# Mutating a nanobody against a Rhodococcus anti-sigma factor antagonist

The target is an anti-sigma factor antagonist from an unclassified Rhodococcus, possibly a single domain of it.

Target sequence: MNRNHDTRSVEVTTARDGSVLIVSVRGDLDLDSTPMLTAALDRALSQTMPSAVIVDLTEVAFLSSTGMTALIDTHRRIGALAVVSNGPATTRPLMLVGLDEMLSLHADLDTALAAVSS

Starting nanobody, numbered sequentially along the chain: QVQLVETGGGLVQAGGSLRLSCATSGFTISGYILGWYRQAPGKERELVASIISEDITLYADSVKGRFTISRDNAKNTISLEMNSLKPDDTAVYYCNILDFRRGWVENWGQGTQVTVSS

The two are predicted to dock like this:
């Protein structure tokens, strides 16, 4: 492991597009920071249950197995999950481990929205 | 220094079974994403099976129901049980450990040849 982060900074924001919940993540999704994603999901889902969740990883610099597990758990919990991924820190790892189909990977938000609205 | 050594390949008749083993050194495998991949002549390397976490394993459609990936954290080994082998399973098989704690580092072994005769 060669990348050194002295902080556990991650930013998670949520928004709704109709009945679709959009969760945007910036920074690293690792063992220390992934709980912020799950906490944001828990808060949003305790309000009005969305018809689908989109997790936007386009500003994620590192995606760990803990982060991947959180995405899988979200898929199991909601059933209608799409993931926006177009960078080297997220797309290659997700494809390499075989999660690209399960998580419904899309290169941009518009295609992810179209997929979960069908 | 991470080292991976695949063993257990060989020549087997269609319908037969093999068990591949991957010995690892230089780190502990717990908490890592683990995988078996294969590359047939003239083809790109493809995923066979992966262990994302303790409870999450994924398989390529072509091997589901026939192959089983497992790990032994105490022995620092990863295994692939292959049953009902077909000629199309002929390939060099590689284990991989995806080091994702500070950045993605792919760790490949040298591979073990599996040849399935018709």
């Amino acid at each position: 492991m060669n990348r050194n982060h002295d902080t556990r900074s991650v930013e998670v924001t949520t928004a709704r597009d109709g009945s679709v919940l959009i969760v945007s993540v910036r920074g690293d999704l690792d063992l220390d920071s992934t709980p912020m994603l799950t906490a944001a999901l828990d808060r949003a889902l305790s309000q009005t249950m969305p018809s689908a969740v989109i997790v936007d990883l386009t500003e994620v610099a590192f995606l760990s197995s803990t982060g991947m597990t959180a995405l899988i758990d979200t898929h199991r919990r909601i059933g209608a999950l799409a993931v926006v991924s177009n960078g080297p820190a997220t797309t290659r790892p997700l494809m390499l481990v075989g999660l690209d189909e399960m998580l419904s990977l899309h290169a941009d938000l518009d295609t992810a929205l179209a997929a979960v609205s069908s | 220094q991470v080292q991976l050594v695949e063993t257990g390949g060989g020549l087997v008749q269609a319908g037969g079974s093999l068990r591949l083993s991957c010995a690892t050194s230089g780190f502990t495998i717990s908490g890592y994403i683990l995988g078996w991949y294969r590359q047939a002549p003239g083809k790109e390397r493809e995923l066979v099976a992966s262990i994302i976490s303790e409870d999450i394993t994924l398989y390529a459609d072509s091997v589901k129901g026939r192959f089983t990936i497992s790990r032994d954290n105490a022995k620092n080994t990863i295994s692939l049980e292959m049953n009902s082998l077909k000629p199309d399973d002929t390939a060099v098989y590689y284990c991989n450990i995806l080091d994702f704690r500070r950045g993605w580092v792919e760790n490949w072994g040298q591979g073990t040849q599996v040849t399935v005769s018709s």

All structures here are computer models, and the binding outcomes are predicted from them rather than measured.

## 1. G103D

Against the target, the G103D form is predicted to perform on a par with the starting design, our first reference. G103, in CDR3, only grazes target F62, and aspartate finds no steady partner. Framework Y37 also stops resting against target L96. The added charge seems to have nothing to pair with, so glycine stays.

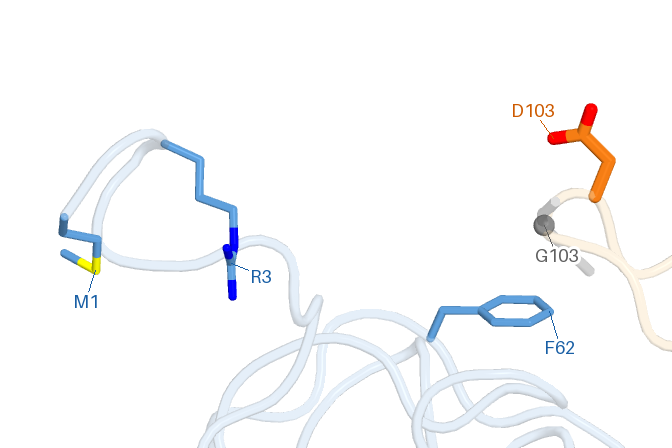
G103D near target M1, R3 and F62, with the old side chain gray, the new one orange and target residues blue. Each close-up shows one of several predicted models, with close polar atoms joined by dashes; only those that persist from model to model count as bonds in the text.

## 2. F100E

For the F100E variant, predicted binding to the target improves. The CDR3 phenylalanine lies against target F62 and S65. Glutamate instead runs along target S64 and S65, hydrogen bonding to both the backbone and the side chain of S65. This polar spot plausibly suits a carboxylate better than an aromatic ring.

Nearby, the backbones of binder G103 and W104 gain hydrogen bonds to target R92, and W104 meets target S64, although binder Y37 loses its packing with target L96. This candidate becomes the reference.

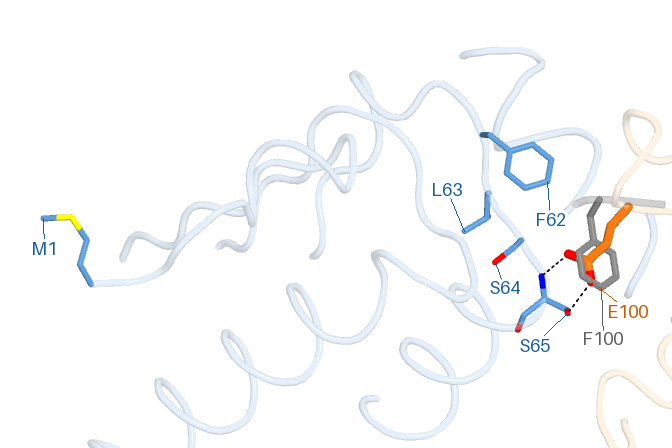
F100E beside target F62, L63, S64 and S65.

## 3. L58F

L58F, in CDR2, has a neutral predicted influence on binding. Leucine touches target L99, whereas the larger ring reaches target G98, E101 and M102, and binder S50 gains contact with target V97. Exchanging one patch for another apparently brings no net benefit, and L58 is retained.

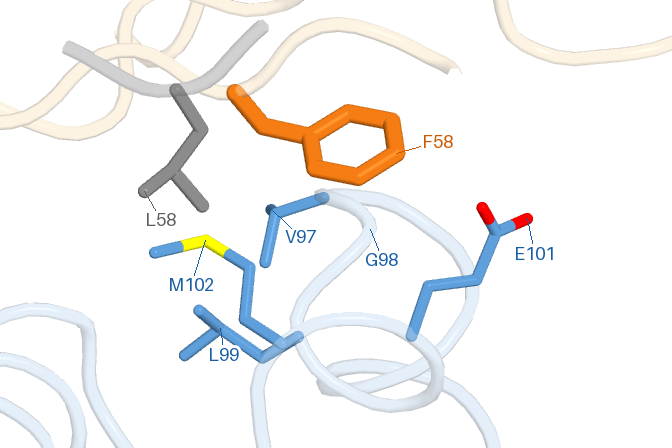
L58F with target V97, G98, L99, E101 and M102.

## 4. W104I

In this model, W104I appears to leave the binder worse at binding the target. The CDR3 tryptophan spreads across target S64, M68, P93 and V97 and hydrogen bonds to the backbone of target L63, while its own backbone bonds to target R92. Isoleucine reaches only target L96.

Binder I52, L98 and G103 also lose their contacts with target L99, L96 and R92, respectively. A smaller, purely aliphatic side chain probably cannot replace the indole's broad face and hydrogen bond donor. W104 stays.

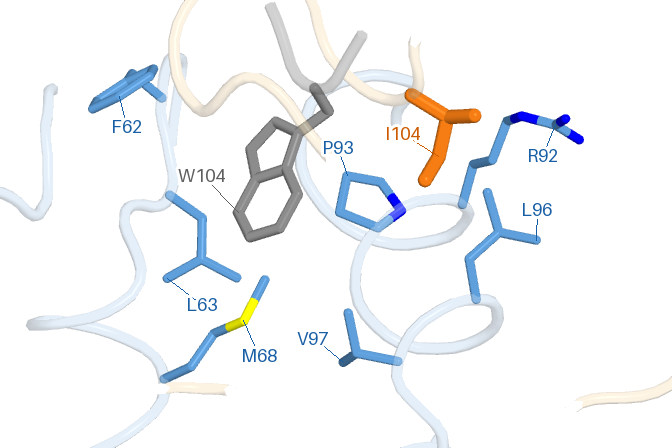
W104I among target L63, M68, R92, P93, L96 and V97.

## 5. I33L

The I33L form is expected to perform about as well as the reference. Both isomers at this CDR1 position sit against target S65 and V97. Moving the branch point preserves size and hydrophobicity and seems to matter little, so the mutation is not adopted.

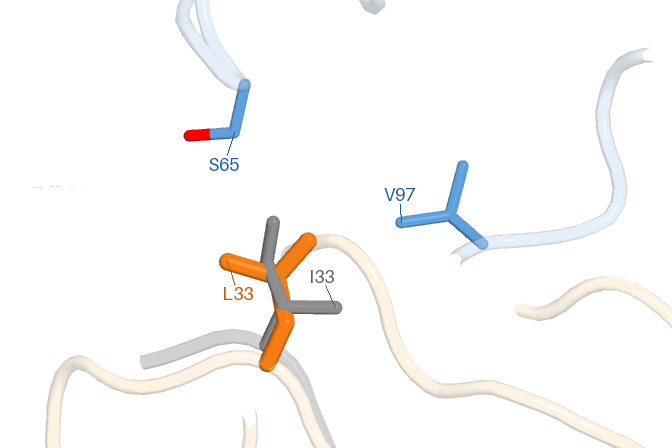
I33L next to target S65 and V97.

## 6. E106D

For the E106D variant, modeled binding deteriorates. E106, in CDR3, forms a salt bridge with target R92 and leans on target L96. Aspartate keeps the salt bridge but loses the L96 contact. This suggests that glutamate's extra methylene contributes alongside its charge, and E106 is kept.

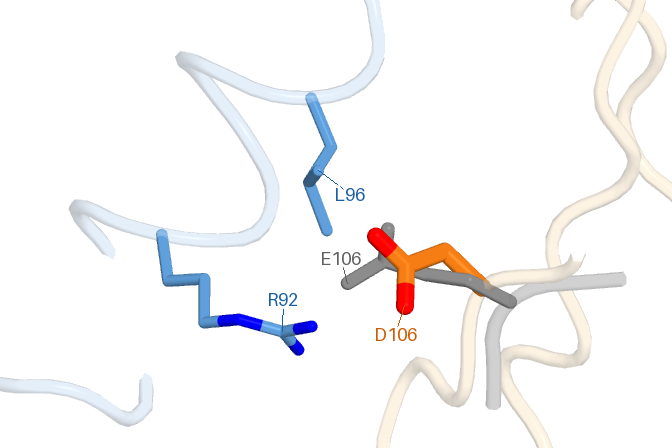
E106D with target R92 and L96.

## 7. I52H

I52H, in CDR2, strongly disfavors binding in the model. Isoleucine nestles against target V97 and L99. Histidine keeps V97 and reaches target M68 and I72, but gives up L99. Binder L58 picks up target M102, while binder W104 loses target V97.

A flat, polar ring is probably a poor match for this hydrophobic patch, however many neighbors it touches. The reference is unchanged.

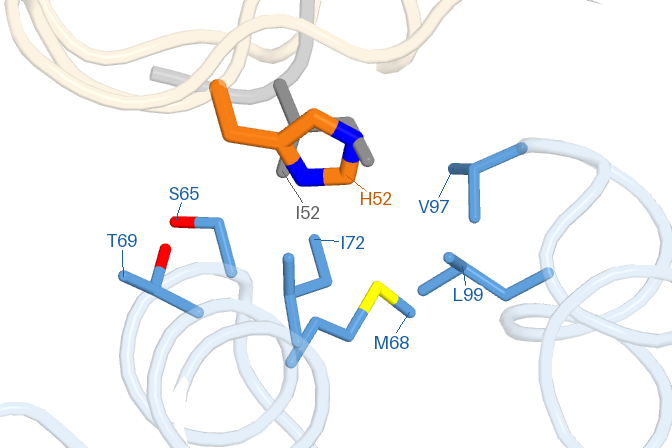
I52H among target M68, I72, V97 and L99.

## 8. I52N

I52N appears, in this model, to leave the binder much worse at binding. Asparagine hydrogen bonds to target T69 but abandons target V97 and L99. Binder W104 again loses target V97, this time gaining target S65. The new hydrogen bond seemingly cannot pay for the lost hydrophobic contact, and isoleucine remains.

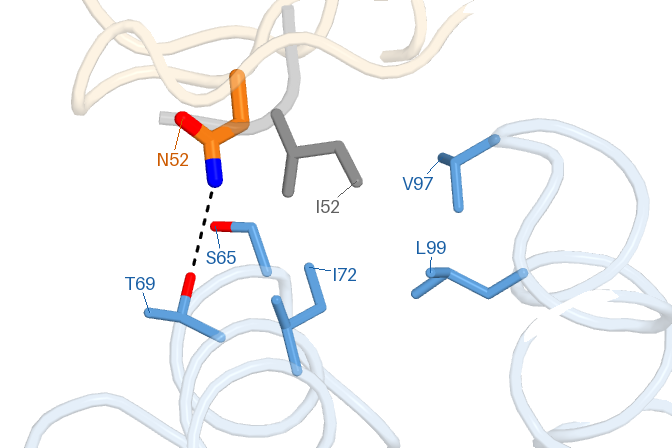
I52N near target T69, V97 and L99.

## 9. E100V

Against the target, the E100V form is predicted to do worse than the reference. Valine cannot make glutamate's hydrogen bonds to target S65 and merely brushes target F62. Binder G103 loses its bond to target R92, and binder W104 lets go of target L63 and S64.

New contacts from binder I33 to target M68 and from binder I52 to target I72 apparently do not compensate. E100 stays.

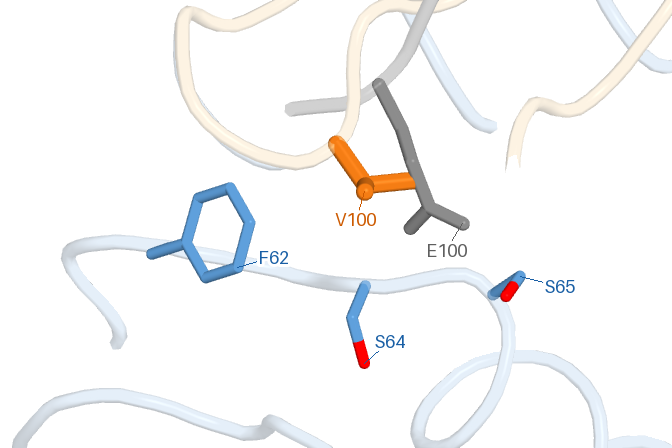
E100V beside target F62, S64 and S65.

## 10. E100D

With E100D, binding probably weakens, according to the model. Aspartate preserves the charge and the hydrogen bonds to target S65, but no longer lies snugly along target S64 and S65. The backbone bonds from binder G103 and W104 to target R92 disappear, as does the contact of binder I52 with target L99.

The shorter side chain may reach S65 only at a cost to the rest of the loop. Glutamate is retained.

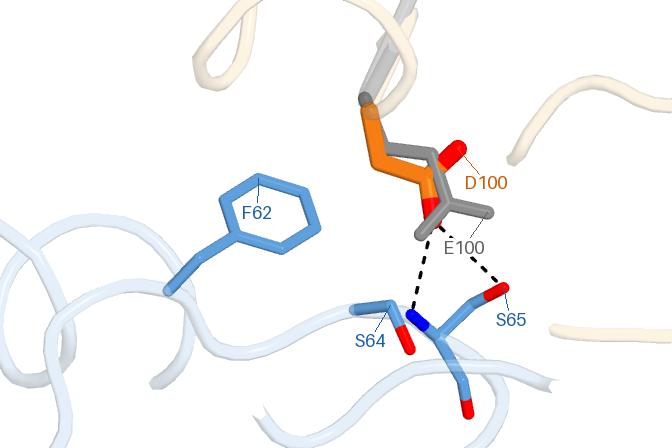
E100D with target F62, S64 and S65.

## 11. L98E

L98E, in CDR3, is predicted to disfavor binding. Binder L98 rests on target L96, which glutamate hardly reaches. Binder Y37 regains contact with that leucine, but binder E106 loses it, and the G103 and W104 backbones lose their bonds to target R92. A charge is likely unwelcome against this nonpolar surface, so L98 stays.

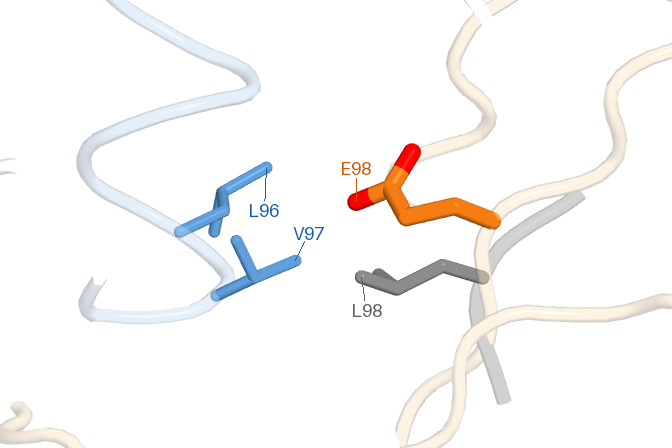
L98E near target L96 and V97.

## 12. S30I

In this model, S30I leaves the binder no better or worse at binding. Neither serine nor isoleucine at this CDR1 position makes a lasting contact with the target. Added hydrophobic surface presumably helps only where there is something to bury it against. Serine is kept.

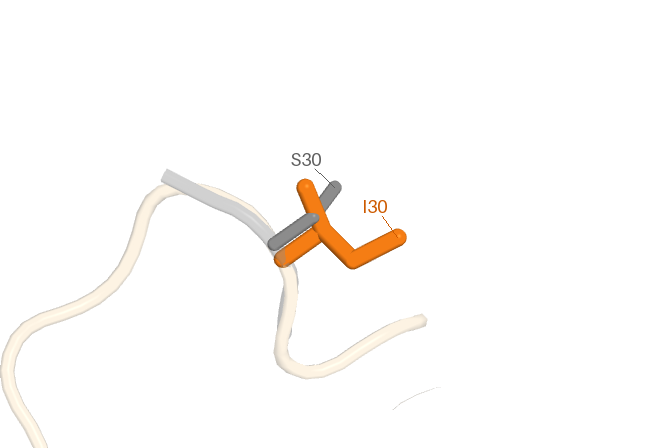
S30I, with no target residue close enough to be drawn.

## 13. I52P

The I52P form performs worse than the reference in the prediction. Proline only skims target S65, I72 and V97, in place of isoleucine's close fit to target V97 and L99. As with histidine, binder L58 gains target M102 and binder W104 loses target V97.

Proline is nonpolar, which may be why it costs less than histidine or asparagine, but its ring seems too compact to fill the space. I52 stays.

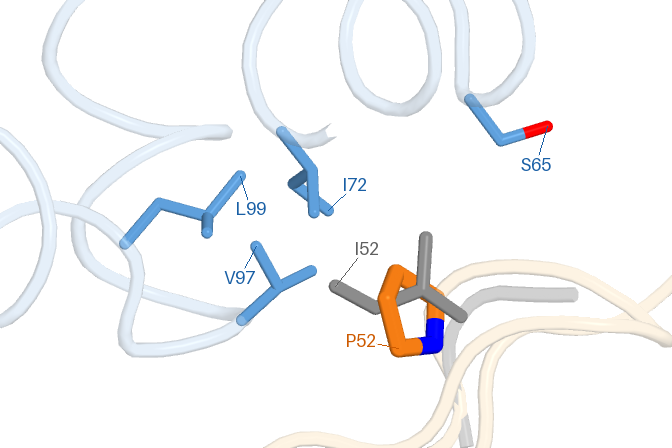
I52P among target S65, I72, V97 and L99.

## 14. E100Q

For the E100Q variant, computed binding declines. Glutamine has glutamate's length and still hydrogen bonds to target S65, yet it loses the close packing along target S64 and S65. Binder W104 drops its bond to target L63 and binder I52 leaves target L99, while binder L58 gains target M102.

Together with the aspartate result, this suggests that position 100 needs both the length and the carboxylate. E100 is kept.

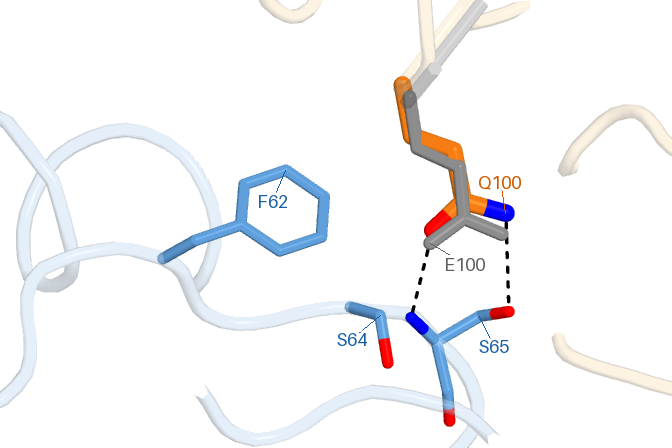
E100Q beside target F62, S64 and S65.

## 15. I52T

I52T heavily disfavors predicted binding. The model cannot place this candidate on the target reliably, so its contacts cannot be interpreted. Threonine is branched like isoleucine but smaller and polar, and may be unable to cover target V97 and L99. The reference stands.

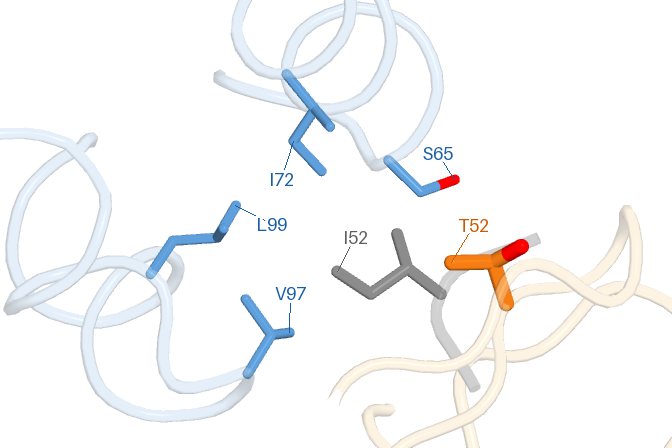
I52T laid onto the reference's pose, near target S65, I72, V97 and L99.

## 16. I56V

In this model, I56V appears to leave binding about where it was. The CDR2 isoleucine contacts target T69 and I72, while the shorter valine is only just in touch with them. Binder I52 also loses target L99. These particular contacts seem to carry little weight on their own, and I56 remains.

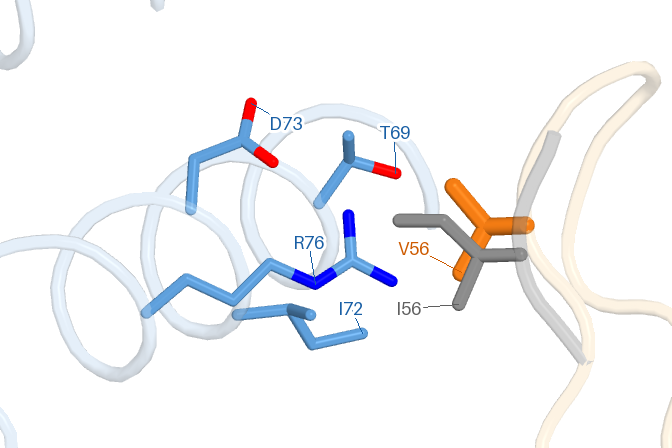
I56V with target T69, I72, D73 and R76.

## 17. S50R

Against the target, the S50R form is predicted to outperform the reference. Serine, in CDR2, hydrogen bonds to the backbone of target V97. Arginine bonds to the backbones of both target L96 and V97 and also lies against V97. Binder L98 gains contact with target V97, though binder W104 loses its bond to target L63.

No salt bridge is involved. The benefit plausibly comes from the guanidinium donating to backbone carbonyls while the long side chain adds packing. This candidate, carrying F100E and S50R, becomes the reference.

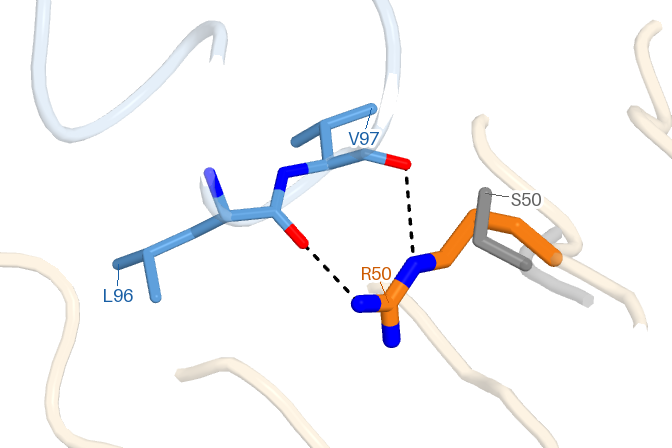
S50R next to target L96 and V97.

## 18. I52R

For the I52R variant, predicted binding deteriorates sharply. No dependable arrangement of the complex emerges, so any explanation is tentative. A long, charged side chain probably fits poorly where isoleucine meets target V97 and L99, consistent with the other polar replacements here. I52 is retained.

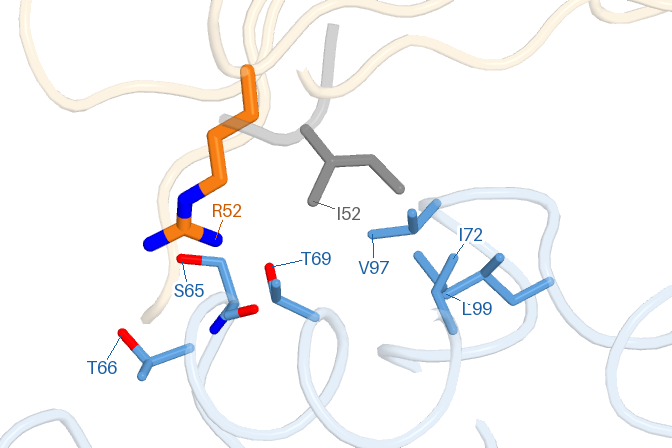
I52R laid onto the reference's pose, near target T69, I72, V97 and L99.

## 19. I33V

I33V, in CDR1, favors binding in the model. Valine makes only glancing contact with target S65 and V97, where isoleucine sits firmly, so its own contacts do not explain the gain. Elsewhere, binder W104 recovers its hydrogen bond to the backbone of target L63 and meets target S65, while binder E100 settles against target S64.

The smaller residue may give CDR3 room to seat itself, which the equally bulky I33L would not have done. The mutation is carried forward.

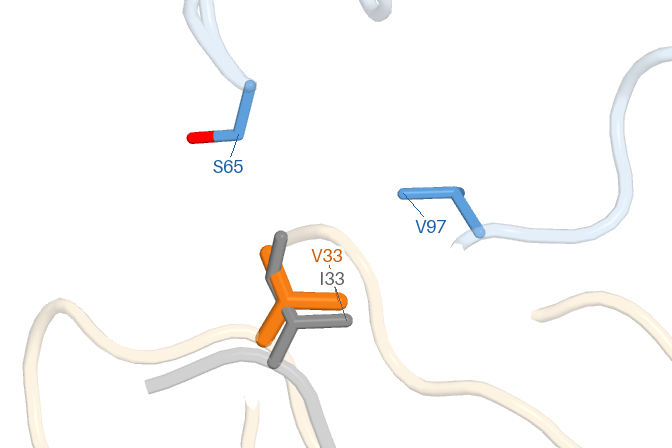
I33V beside target S65 and V97.

## What the predictions favor

The best design overall combines I33V, S50R and F100E. It is predicted to bind far better than the starting nanobody, and its interface is modeled with confidence.

Final sequence: QVQLVETGGGLVQAGGSLRLSCATSGFTISGYVLGWYRQAPGKERELVARIISEDITLYADSVKGRFTISRDNAKNTISLEMNSLKPDDTAVYYCNILDERRGWVENWGQGTQVTVSS

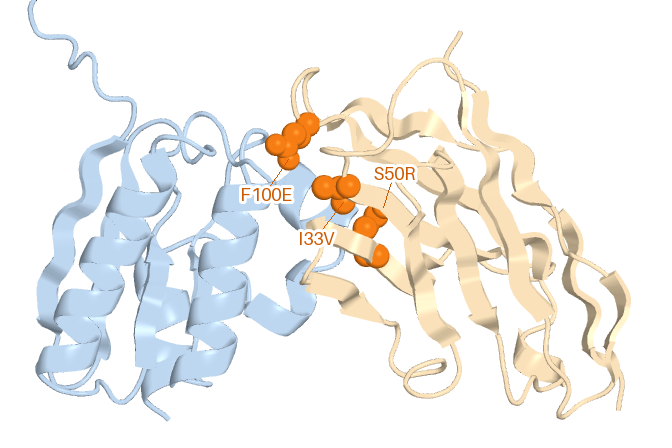
The final complex, with the target pale blue, the binder pale orange and the side chains that differ from the start as orange spheres.

The predictions favor nonpolar cover for target L96, V97 and L99, supplied by isoleucine at binder position 52 and leucine at 98. Position 52 tolerates none of the replacements tried, and polar or charged ones fare worst. Around this patch, binder R50 and Y37 hydrogen bond to the target backbone, with arginine preferred to serine at 50.

In CDR3, the models favor tryptophan at 104, spanning the target from L63 to V97, and full-length glutamates on either side. Binder E100 engages target S64 and S65, while binder E106 pairs with target R92 and touches target L96. Position 33 does best with a small valine, whereas the mutations tried at 30, 56, 58 and 103 make little predicted difference.

The changes to avoid, on these predictions, are polarity at binder positions 52 and 98, loss of the indole at 104, aspartate in place of either glutamate, and an uncharged residue at 100.